# Shaping a nanobody against RsfS

The target is the ribosomal silencing factor RsfS from Eubacteriales: MTANELVKNTVKILDSKKAEELVAIRVKDLTILAEYFIIANGTSNTQVKMLADEVEYQLGEMGIKPHKVEGYQSGNWIVLDYIDVVVHIFLTETREFYSLERLWADGDVLNTETILGEN

The starting binder is a nanobody: QVQLVESGGGLAKPGGSLRLSCVATGTISDKYIMGWYRQAPGKDRELVAEISSSGGTLYADSVKGRFTISRDDAKNAVYLQMSDLKSEDTAVYYCNILDAKKTRLEFWLKDYWGQGTRVTVSS

Backbone model:
Amino acid sequence: MTANELVKNTVKILDSKKAEELVAIRVKDLTILAEYFIIANGTSNTQVKMLADEVEYQLGEMGIKPHKVEGYQSGNWIVLDYIDVVVHIFLTETREFYSLERLWADGDVLNTETILGEN
Amino acid sequence: QVQLVESGGGLAKPGGSLRLSCVATGTISDKYIMGWYRQAPGKDRELVAEISSSGGTLYADSVKGRFTISRDDAKNAVYLQMSDLKSEDTAVYYCNILDAKKTRLEFWLKDYWGQGTRVTVSS
Repeated sequence: MTANELVKNTVKILDSKKAEELVAIRVKDLTILAEYFIIANGTSNTQVKMLADEVEYQLGEMGIKPHKVEGYQSGNWIVLDYIDVVVHIFLTETREFYSLERLWADGDVLNTETILGEN
Repeated sequence: QVQLVESGGGLAKPGGSLRLSCVATGTISDKYIMGWYRQAPGKDRELVAEISSSGGTLYADSVKGRFTISRDDAKNAVYLQMSDLKSEDTAVYYCNILDAKKTRLEFWLKDYWGQGTRVTVSS
């Protein structure tokens, strides 16, 4: 599965589970850390954990496992590291405090409406 | 590298009060969130209250108006003042620090946890 296909699948999963403020950003030309960041939030620590669980479950059914998972126990900020694609799931207030996507504001923001319209 | 030590737990009656303390040692960045989580037997760990390095606070709905989180920067400490205690507040309470580095070249996130302090509220 390519990094772009992984992004599209993950965006569809998060949207289907009502993740809020879902954004995908191509950062390949800005950093060596990843090719894509996916950023979303939940309204509670329970929802944040559920969103992470669903992504990990559905991608796992496709044979895709994360290299690393950080922050799961608190559910305040969970990172699912798929190497070329890094998924950030925040409690809404934590996303506002850290303002992660402003650091990559000059990245290529993907059109999630187009992704979700595919099949 | 960061160590957290909780204290102040114990036995209380309904309507009573306790004050939890957590002292942090070690190096943390300039952007962090300190908080209290709790875990009752057979349940998942849940957020109780948090306070950011900028002073913003967040409370679980179940404790609003009864609990107050505060910090003392000079001591690198966070406190939870618990008032009007109820039996459903019975749990092990854990101190947490969320510390993160976010630059274009270095990105990491660390949750640090204390050992827990037990709070029992019984009639």

The site includes the target's aromatic Trp77, Phe97, Tyr98 and Trp104, polar Ser74 and Asn76, and acidic Glu93 and Asp106. Numbering is sequential along each chain, not an antibody scheme. All structures and binding effects here are computed, not measured. Each trial modifies the running best and is compared with it.

## K102L

What happens when CDR3 takes K102L?

Prediction: The substitution is expected to enhance affinity, and it is carried forward. Lysine hydrogen-bonds to the backbone of target Tyr98 and touches that residue and Leu100. Leucine loses the bond but lies against target Trp77 and Tyr98. An uncharged side chain may suit this aromatic patch better.

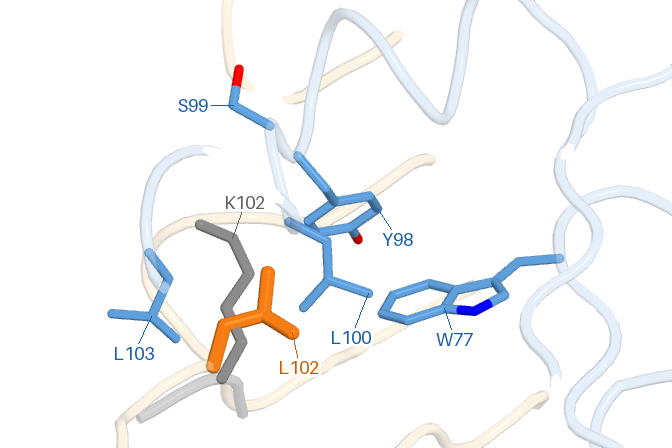
K102L near target Trp77, Tyr98 and Leu100, with the old side chain gray, the new one orange and target residues blue. Only one of the repeated predictions is pictured each time, with dashes for its possible hydrogen bonds; some don't hold up in repeat predictions, and the text doesn't count them.

## K31Y and R104L

How does K31Y in CDR1 fare with R104L in CDR3?

Prediction: The pair is expected to reduce affinity sharply. Tyrosine loses lysine's hydrogen bond to the backbone of target Phe97 and its packing on Phe97 and Tyr98. Leucine gives up arginine's salt bridge to target Asp106, backbone bond to Leu103 and contact with Trp104. Either set of losses could be responsible.

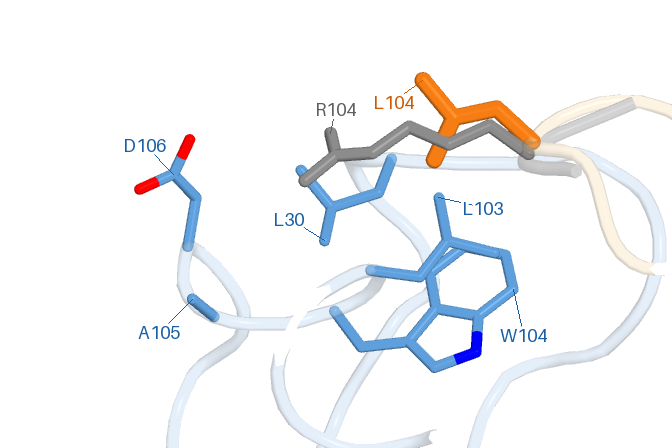
R104L beside target Leu103, Trp104 and Asp106.

## K31Y and F107V

What if K31Y accompanies F107V in CDR3 instead?

Prediction: Affinity is expected to stay about the same, so neither is kept. Tyrosine touches only target Phe97, while valine trades phenylalanine's contact with target His88 for Leu33, Trp77 and Leu100. This points toward R104L as the previous trial's problem, although valine could be masking a cost of tyrosine.

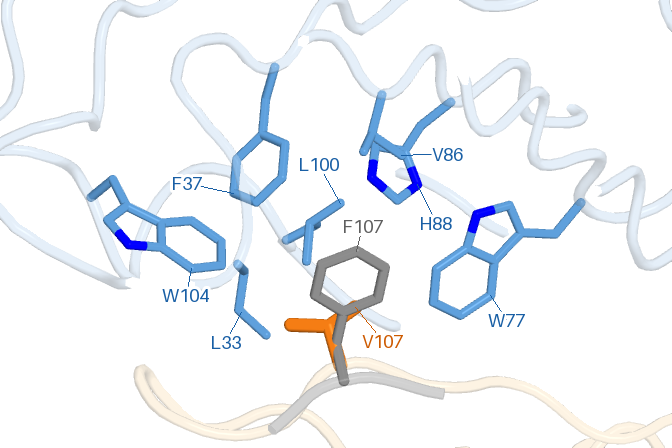
F107V among target Leu33, Trp77, His88 and Leu100.

## A100M and L109Y

What follows from enlarging two CDR3 residues, with A100M and L109Y?

Prediction: Together they are expected to reduce affinity greatly. Alanine sits against target Trp77 and Tyr98, and leucine against Glu70 and Trp77. The variant has no reliably modelled arrangement, so its contacts are unknown. Crowding around the tryptophan by either side chain is plausible.

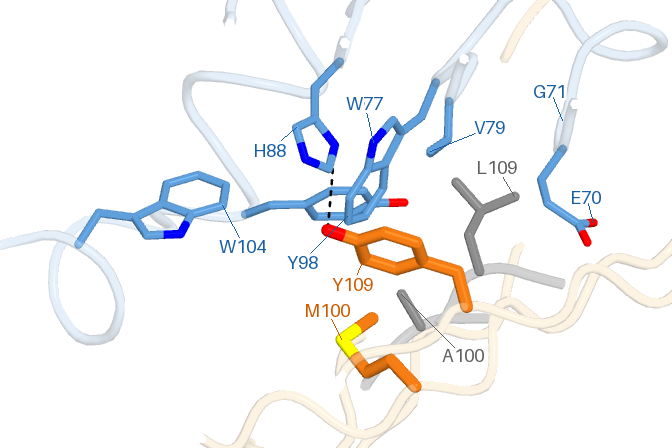
A100M and L109Y near target Glu70, Trp77 and Tyr98.

## L105T

Does L105T in CDR3 make a difference?

Prediction: It is expected to enhance affinity and joins the running best. Both leucine and threonine only graze target Leu33. In the framework, binder Trp113 gains a hydrogen bond to target Gln73, while binder Arg45 loses contact with it. The local contacts do not explain the gain.

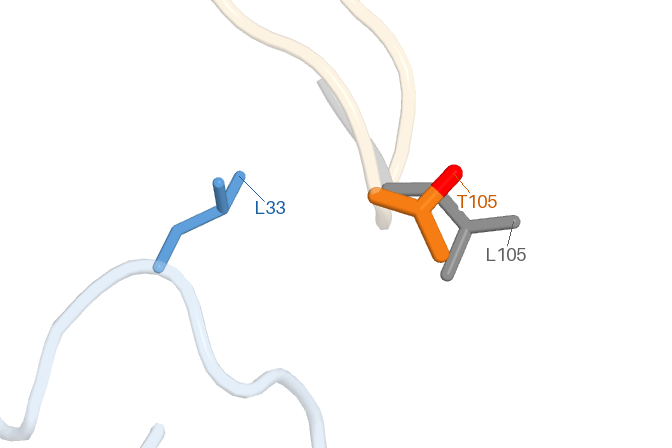
L105T beside target Leu33.

## D111L

What does D111L do in CDR3?

Prediction: Expect this substitution to reduce affinity severely. Aspartate hydrogen-bonds to target Ser74, which a leucine side chain cannot do, and the variant cannot be placed on the target with confidence. The position probably needs a hydrogen-bond acceptor.

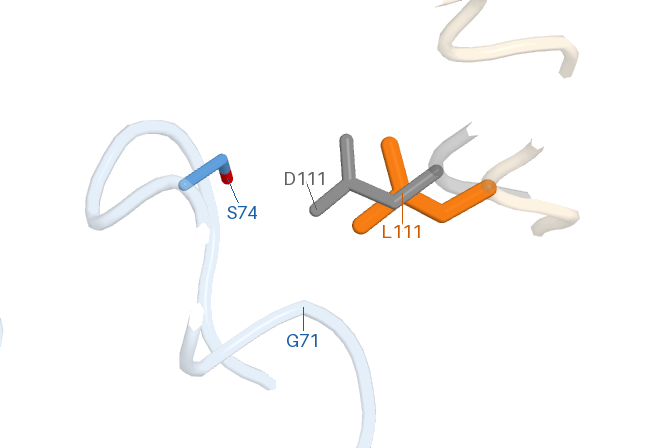
D111L near target Gly71 and Ser74.

## K31I

How does CDR1 respond to K31I?

Prediction: Isoleucine is expected to reduce affinity. It keeps lysine's contact with target Phe97 and packs against Tyr98, but the backbone hydrogen bond to Tyr98 disappears. Tyrosine also lost that bond alongside F107V without a net penalty, so the contacts leave the cause unclear.

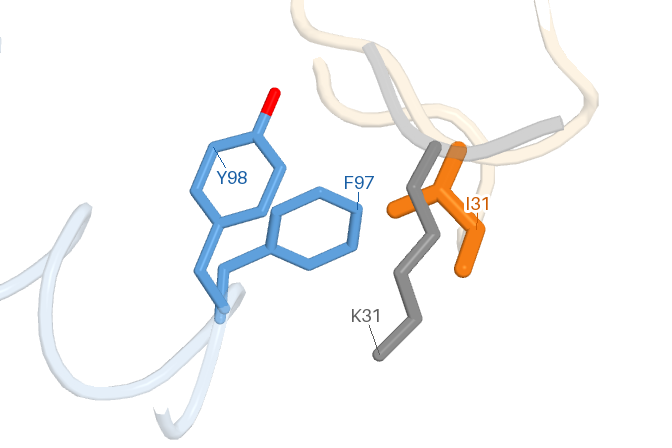
K31I beside target Phe97 and Tyr98.

## S52G and L98V

What comes of trimming CDR2 with S52G and CDR3 with L98V?

Prediction: The combination is expected to reduce affinity. Glycine scarcely reaches target Phe97, which serine rests against. Valine keeps leucine's contact with target Asn76 and backbone bond to Tyr98, but loses Trp77. Thinner packing on either aromatic ring could explain the decline.

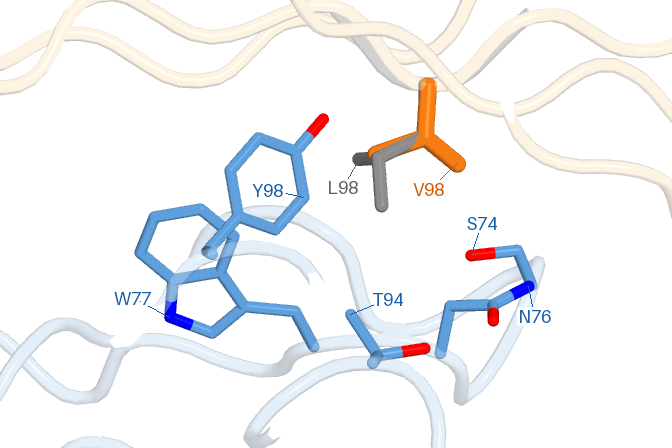
L98V near target Asn76, Trp77 and Tyr98.

## L102Q

What happens when CDR3 gains a polar amide through L102Q?

Prediction: Little change in affinity is expected, and leucine stays. Glutamine contacts target Trp77 and Tyr98 just as leucine does. The earlier gain over lysine may therefore reflect losing the charge or reaching Trp77, more than hydrophobicity itself.

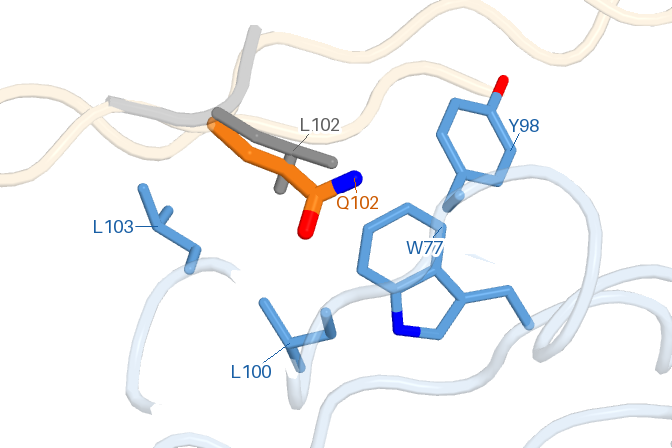
L102Q near target Trp77, Tyr98 and Leu100.

## L58N and D111E

How do L58N in CDR2 and D111E in CDR3 fare together?

Prediction: They are expected to enhance affinity, and both enter the running best. Asparagine drops leucine's contact with target Leu91 but stays against Glu93. Glutamate preserves aspartate's hydrogen bond to target Ser74, and binder Leu98 gains packing on target Tyr98. A polar neighbour may suit Glu93, or the longer acid may fit better, but neither substitution can be credited alone.

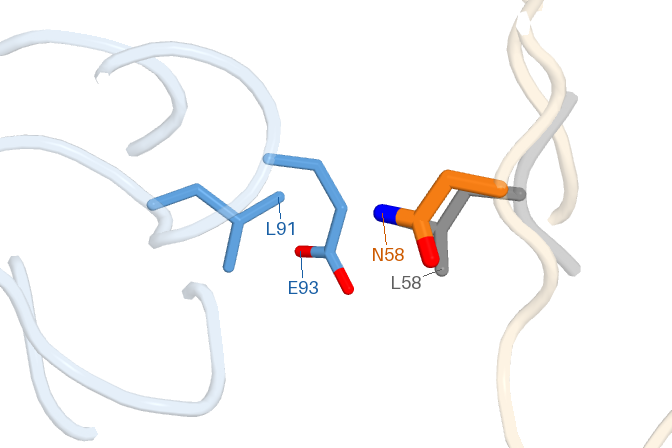
L58N beside target Leu91 and Glu93.

## Y32H and N58D

What about Y32H in CDR1 with N58D in CDR2?

Prediction: Affinity is expected to hold roughly steady, and neither is adopted. Histidine, like tyrosine, only brushes target Phe97 and Tyr98. Aspartate keeps asparagine's contact with target Glu93 while bringing like charges close, with no evident net cost.

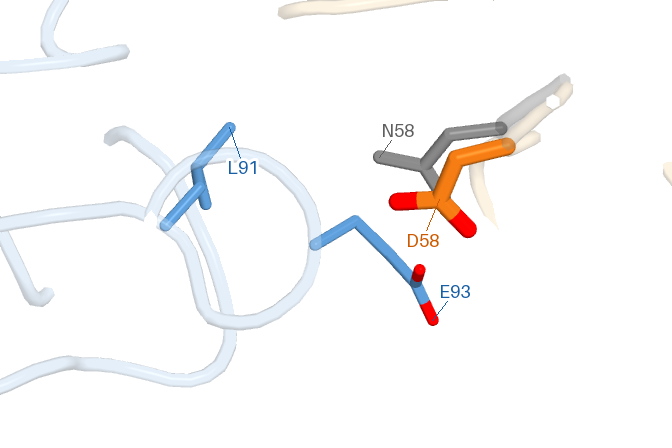
N58D beside target Leu91 and Glu93.

## A100L and R104G

What results from pairing A100L and R104G in CDR3?

Prediction: The pair is expected to reduce affinity drastically. No dependable model of the complex emerges. Glycine cannot supply arginine's salt bridge to target Asp106 or its packing on Trp104, and leucine may crowd alanine's place against target Trp77 and Tyr98. Both positions have figured in large setbacks before, so the cause remains open.

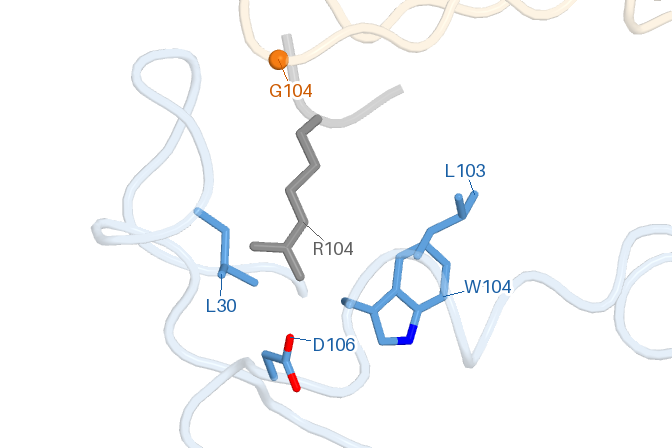
R104G near target Leu103, Trp104 and Asp106.

## S54D

Does S54D in CDR2 matter?

Prediction: It is expected to leave affinity essentially unchanged and is set aside. Aspartate rests against target Phe97, which serine hardly reaches. A carboxylate probably gains little from an aromatic ring.

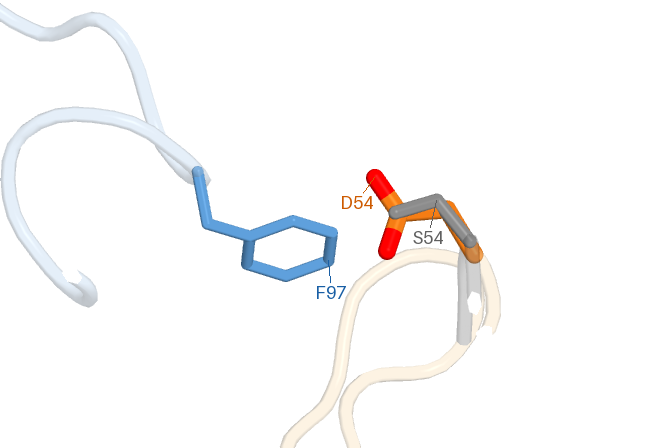
S54D beside target Phe97.

## A100V

How does CDR3 take A100V on its own?

Prediction: No appreciable shift in affinity is expected, so alanine remains. Valine keeps the contacts with target Trp77 and Tyr98, though binder Leu98 loses its packing on that tyrosine. Modest growth appears tolerated, while methionine and leucine were tried only in pairs.

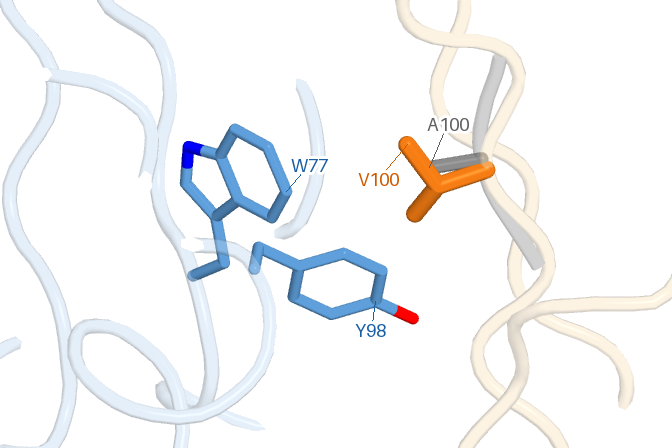
A100V against target Trp77 and Tyr98.

## I33L

What does switching isomers with I33L do in CDR1?

Prediction: Affinity is expected to be comparable, and isoleucine stays. Both side chains nestle against target Thr94, Phe97 and Tyr98, suggesting that this surface accepts either branching pattern.

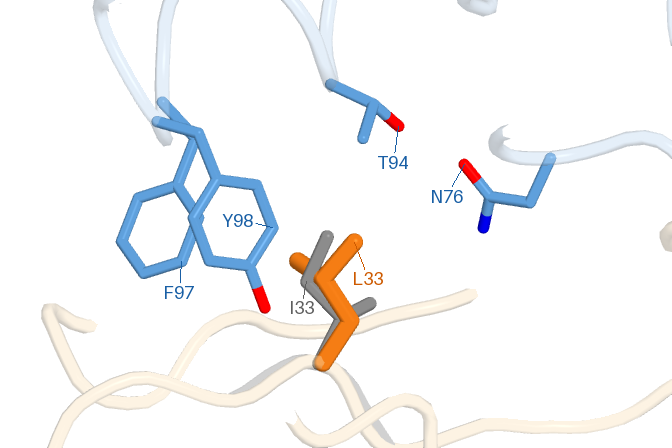
I33L near target Thr94, Phe97 and Tyr98.

## K31N and N58H

How does K31N in CDR1 combine with N58H in CDR2?

Prediction: The expected affinity barely moves, and the running best stands. Asparagine keeps the backbone bond to target Tyr98 but loses lysine's bond to Phe97 and its packing on both rings. Histidine retains the contact with target Glu93 and adds a hydrogen bond. The effects may cancel, or both may be small.

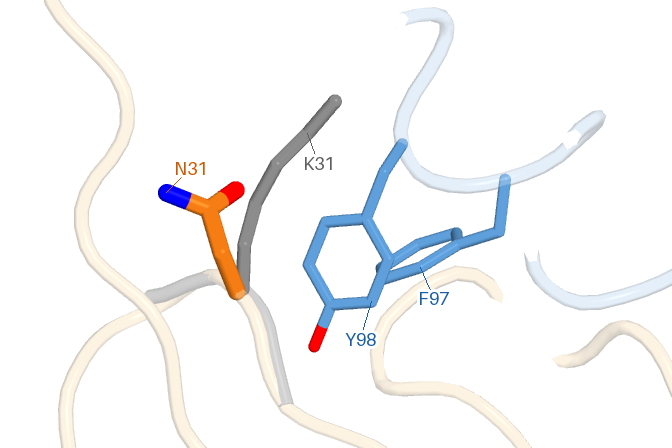
K31N beside target Phe97 and Tyr98.

## L102P and T105A

What happens to CDR3 with L102P and T105A?

Prediction: These substitutions are expected to reduce affinity. Proline exchanges leucine's contacts with target Trp77 and Leu100 for Tyr98, and alanine loses threonine's slight touch on target Leu33. Binder Arg104 also loses its backbone bond to target Thr31, and binder Phe107 its contact with target Val79. Proline's constrained backbone may reshape the loop, though alanine could contribute.

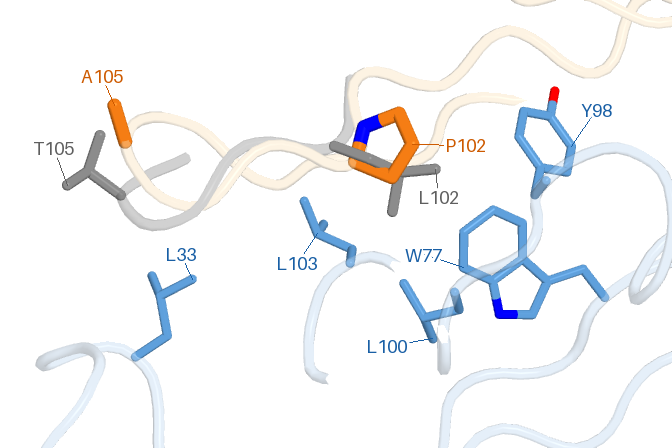
L102P and T105A near target Leu33, Trp77, Tyr98 and Leu100.

## G56S

What does G56S do in CDR2?

Prediction: Affinity is expected to remain much the same, and glycine is retained. Neither residue makes lasting contact with the target, which probably explains the indifference.

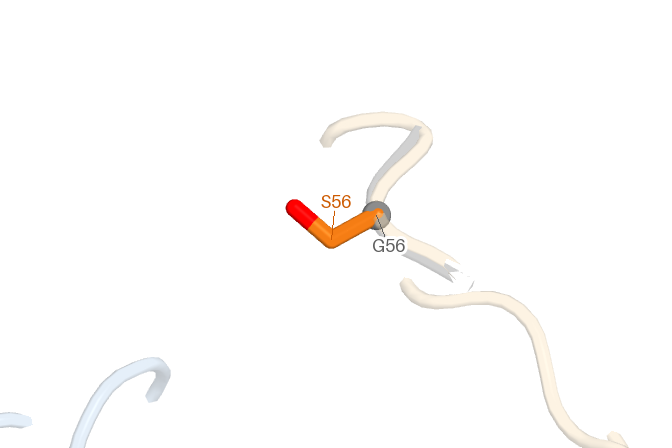
G56S, with no target residue close enough to be drawn.

## What RsfS wants from a binder

The best design carries L58N, K102L, L105T and D111E, and is expected to enhance affinity greatly over the start, with a confidently modelled interface.

Its sequence is: QVQLVESGGGLAKPGGSLRLSCVATGTISDKYIMGWYRQAPGKDRELVAEISSSGGTNYADSVKGRFTISRDDAKNAVYLQMSDLKSEDTAVYYCNILDAKLTRTEFWLKEYWGQGTRVTVSS

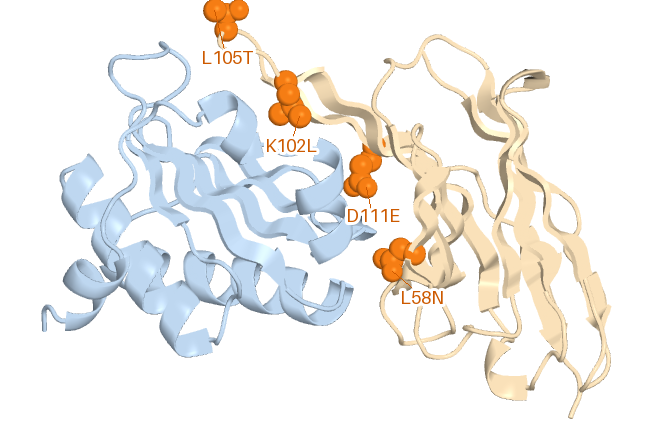
The final complex, with the target pale blue, the binder pale orange and side chains that differ from the start as orange spheres.

The predictions favor close packing on the target's aromatic residues. Binder Leu98, Ala100, Leu102, Phe107 and Leu109 surround target Trp77, while binder Lys31, Ile33 and Ser52 cover target Phe97. In the binder, position 33 accepts isoleucine or leucine, position 100 alanine or valine, and position 102 an uncharged leucine or glutamine. Threonine is preferred to leucine at 105.

They also favor keeping the polar anchors: an acid at binder position 111 for target Ser74 and, on evidence from paired substitutions, binder Arg104 for target Asp106. Binder Tyr37 and Glu50 hydrogen-bond to target Asn76 but are untested. Binder position 58 accepts several polar side chains, and 54 and 56 offer no gain with those tried.

The clearest things to avoid in the binder are leucine at 111 and isoleucine at 31. Paired trials also caution against removing Arg104, adding much bulk at 100 or 109, trimming 52 and 98 together, and combining proline at 102 with alanine at 105.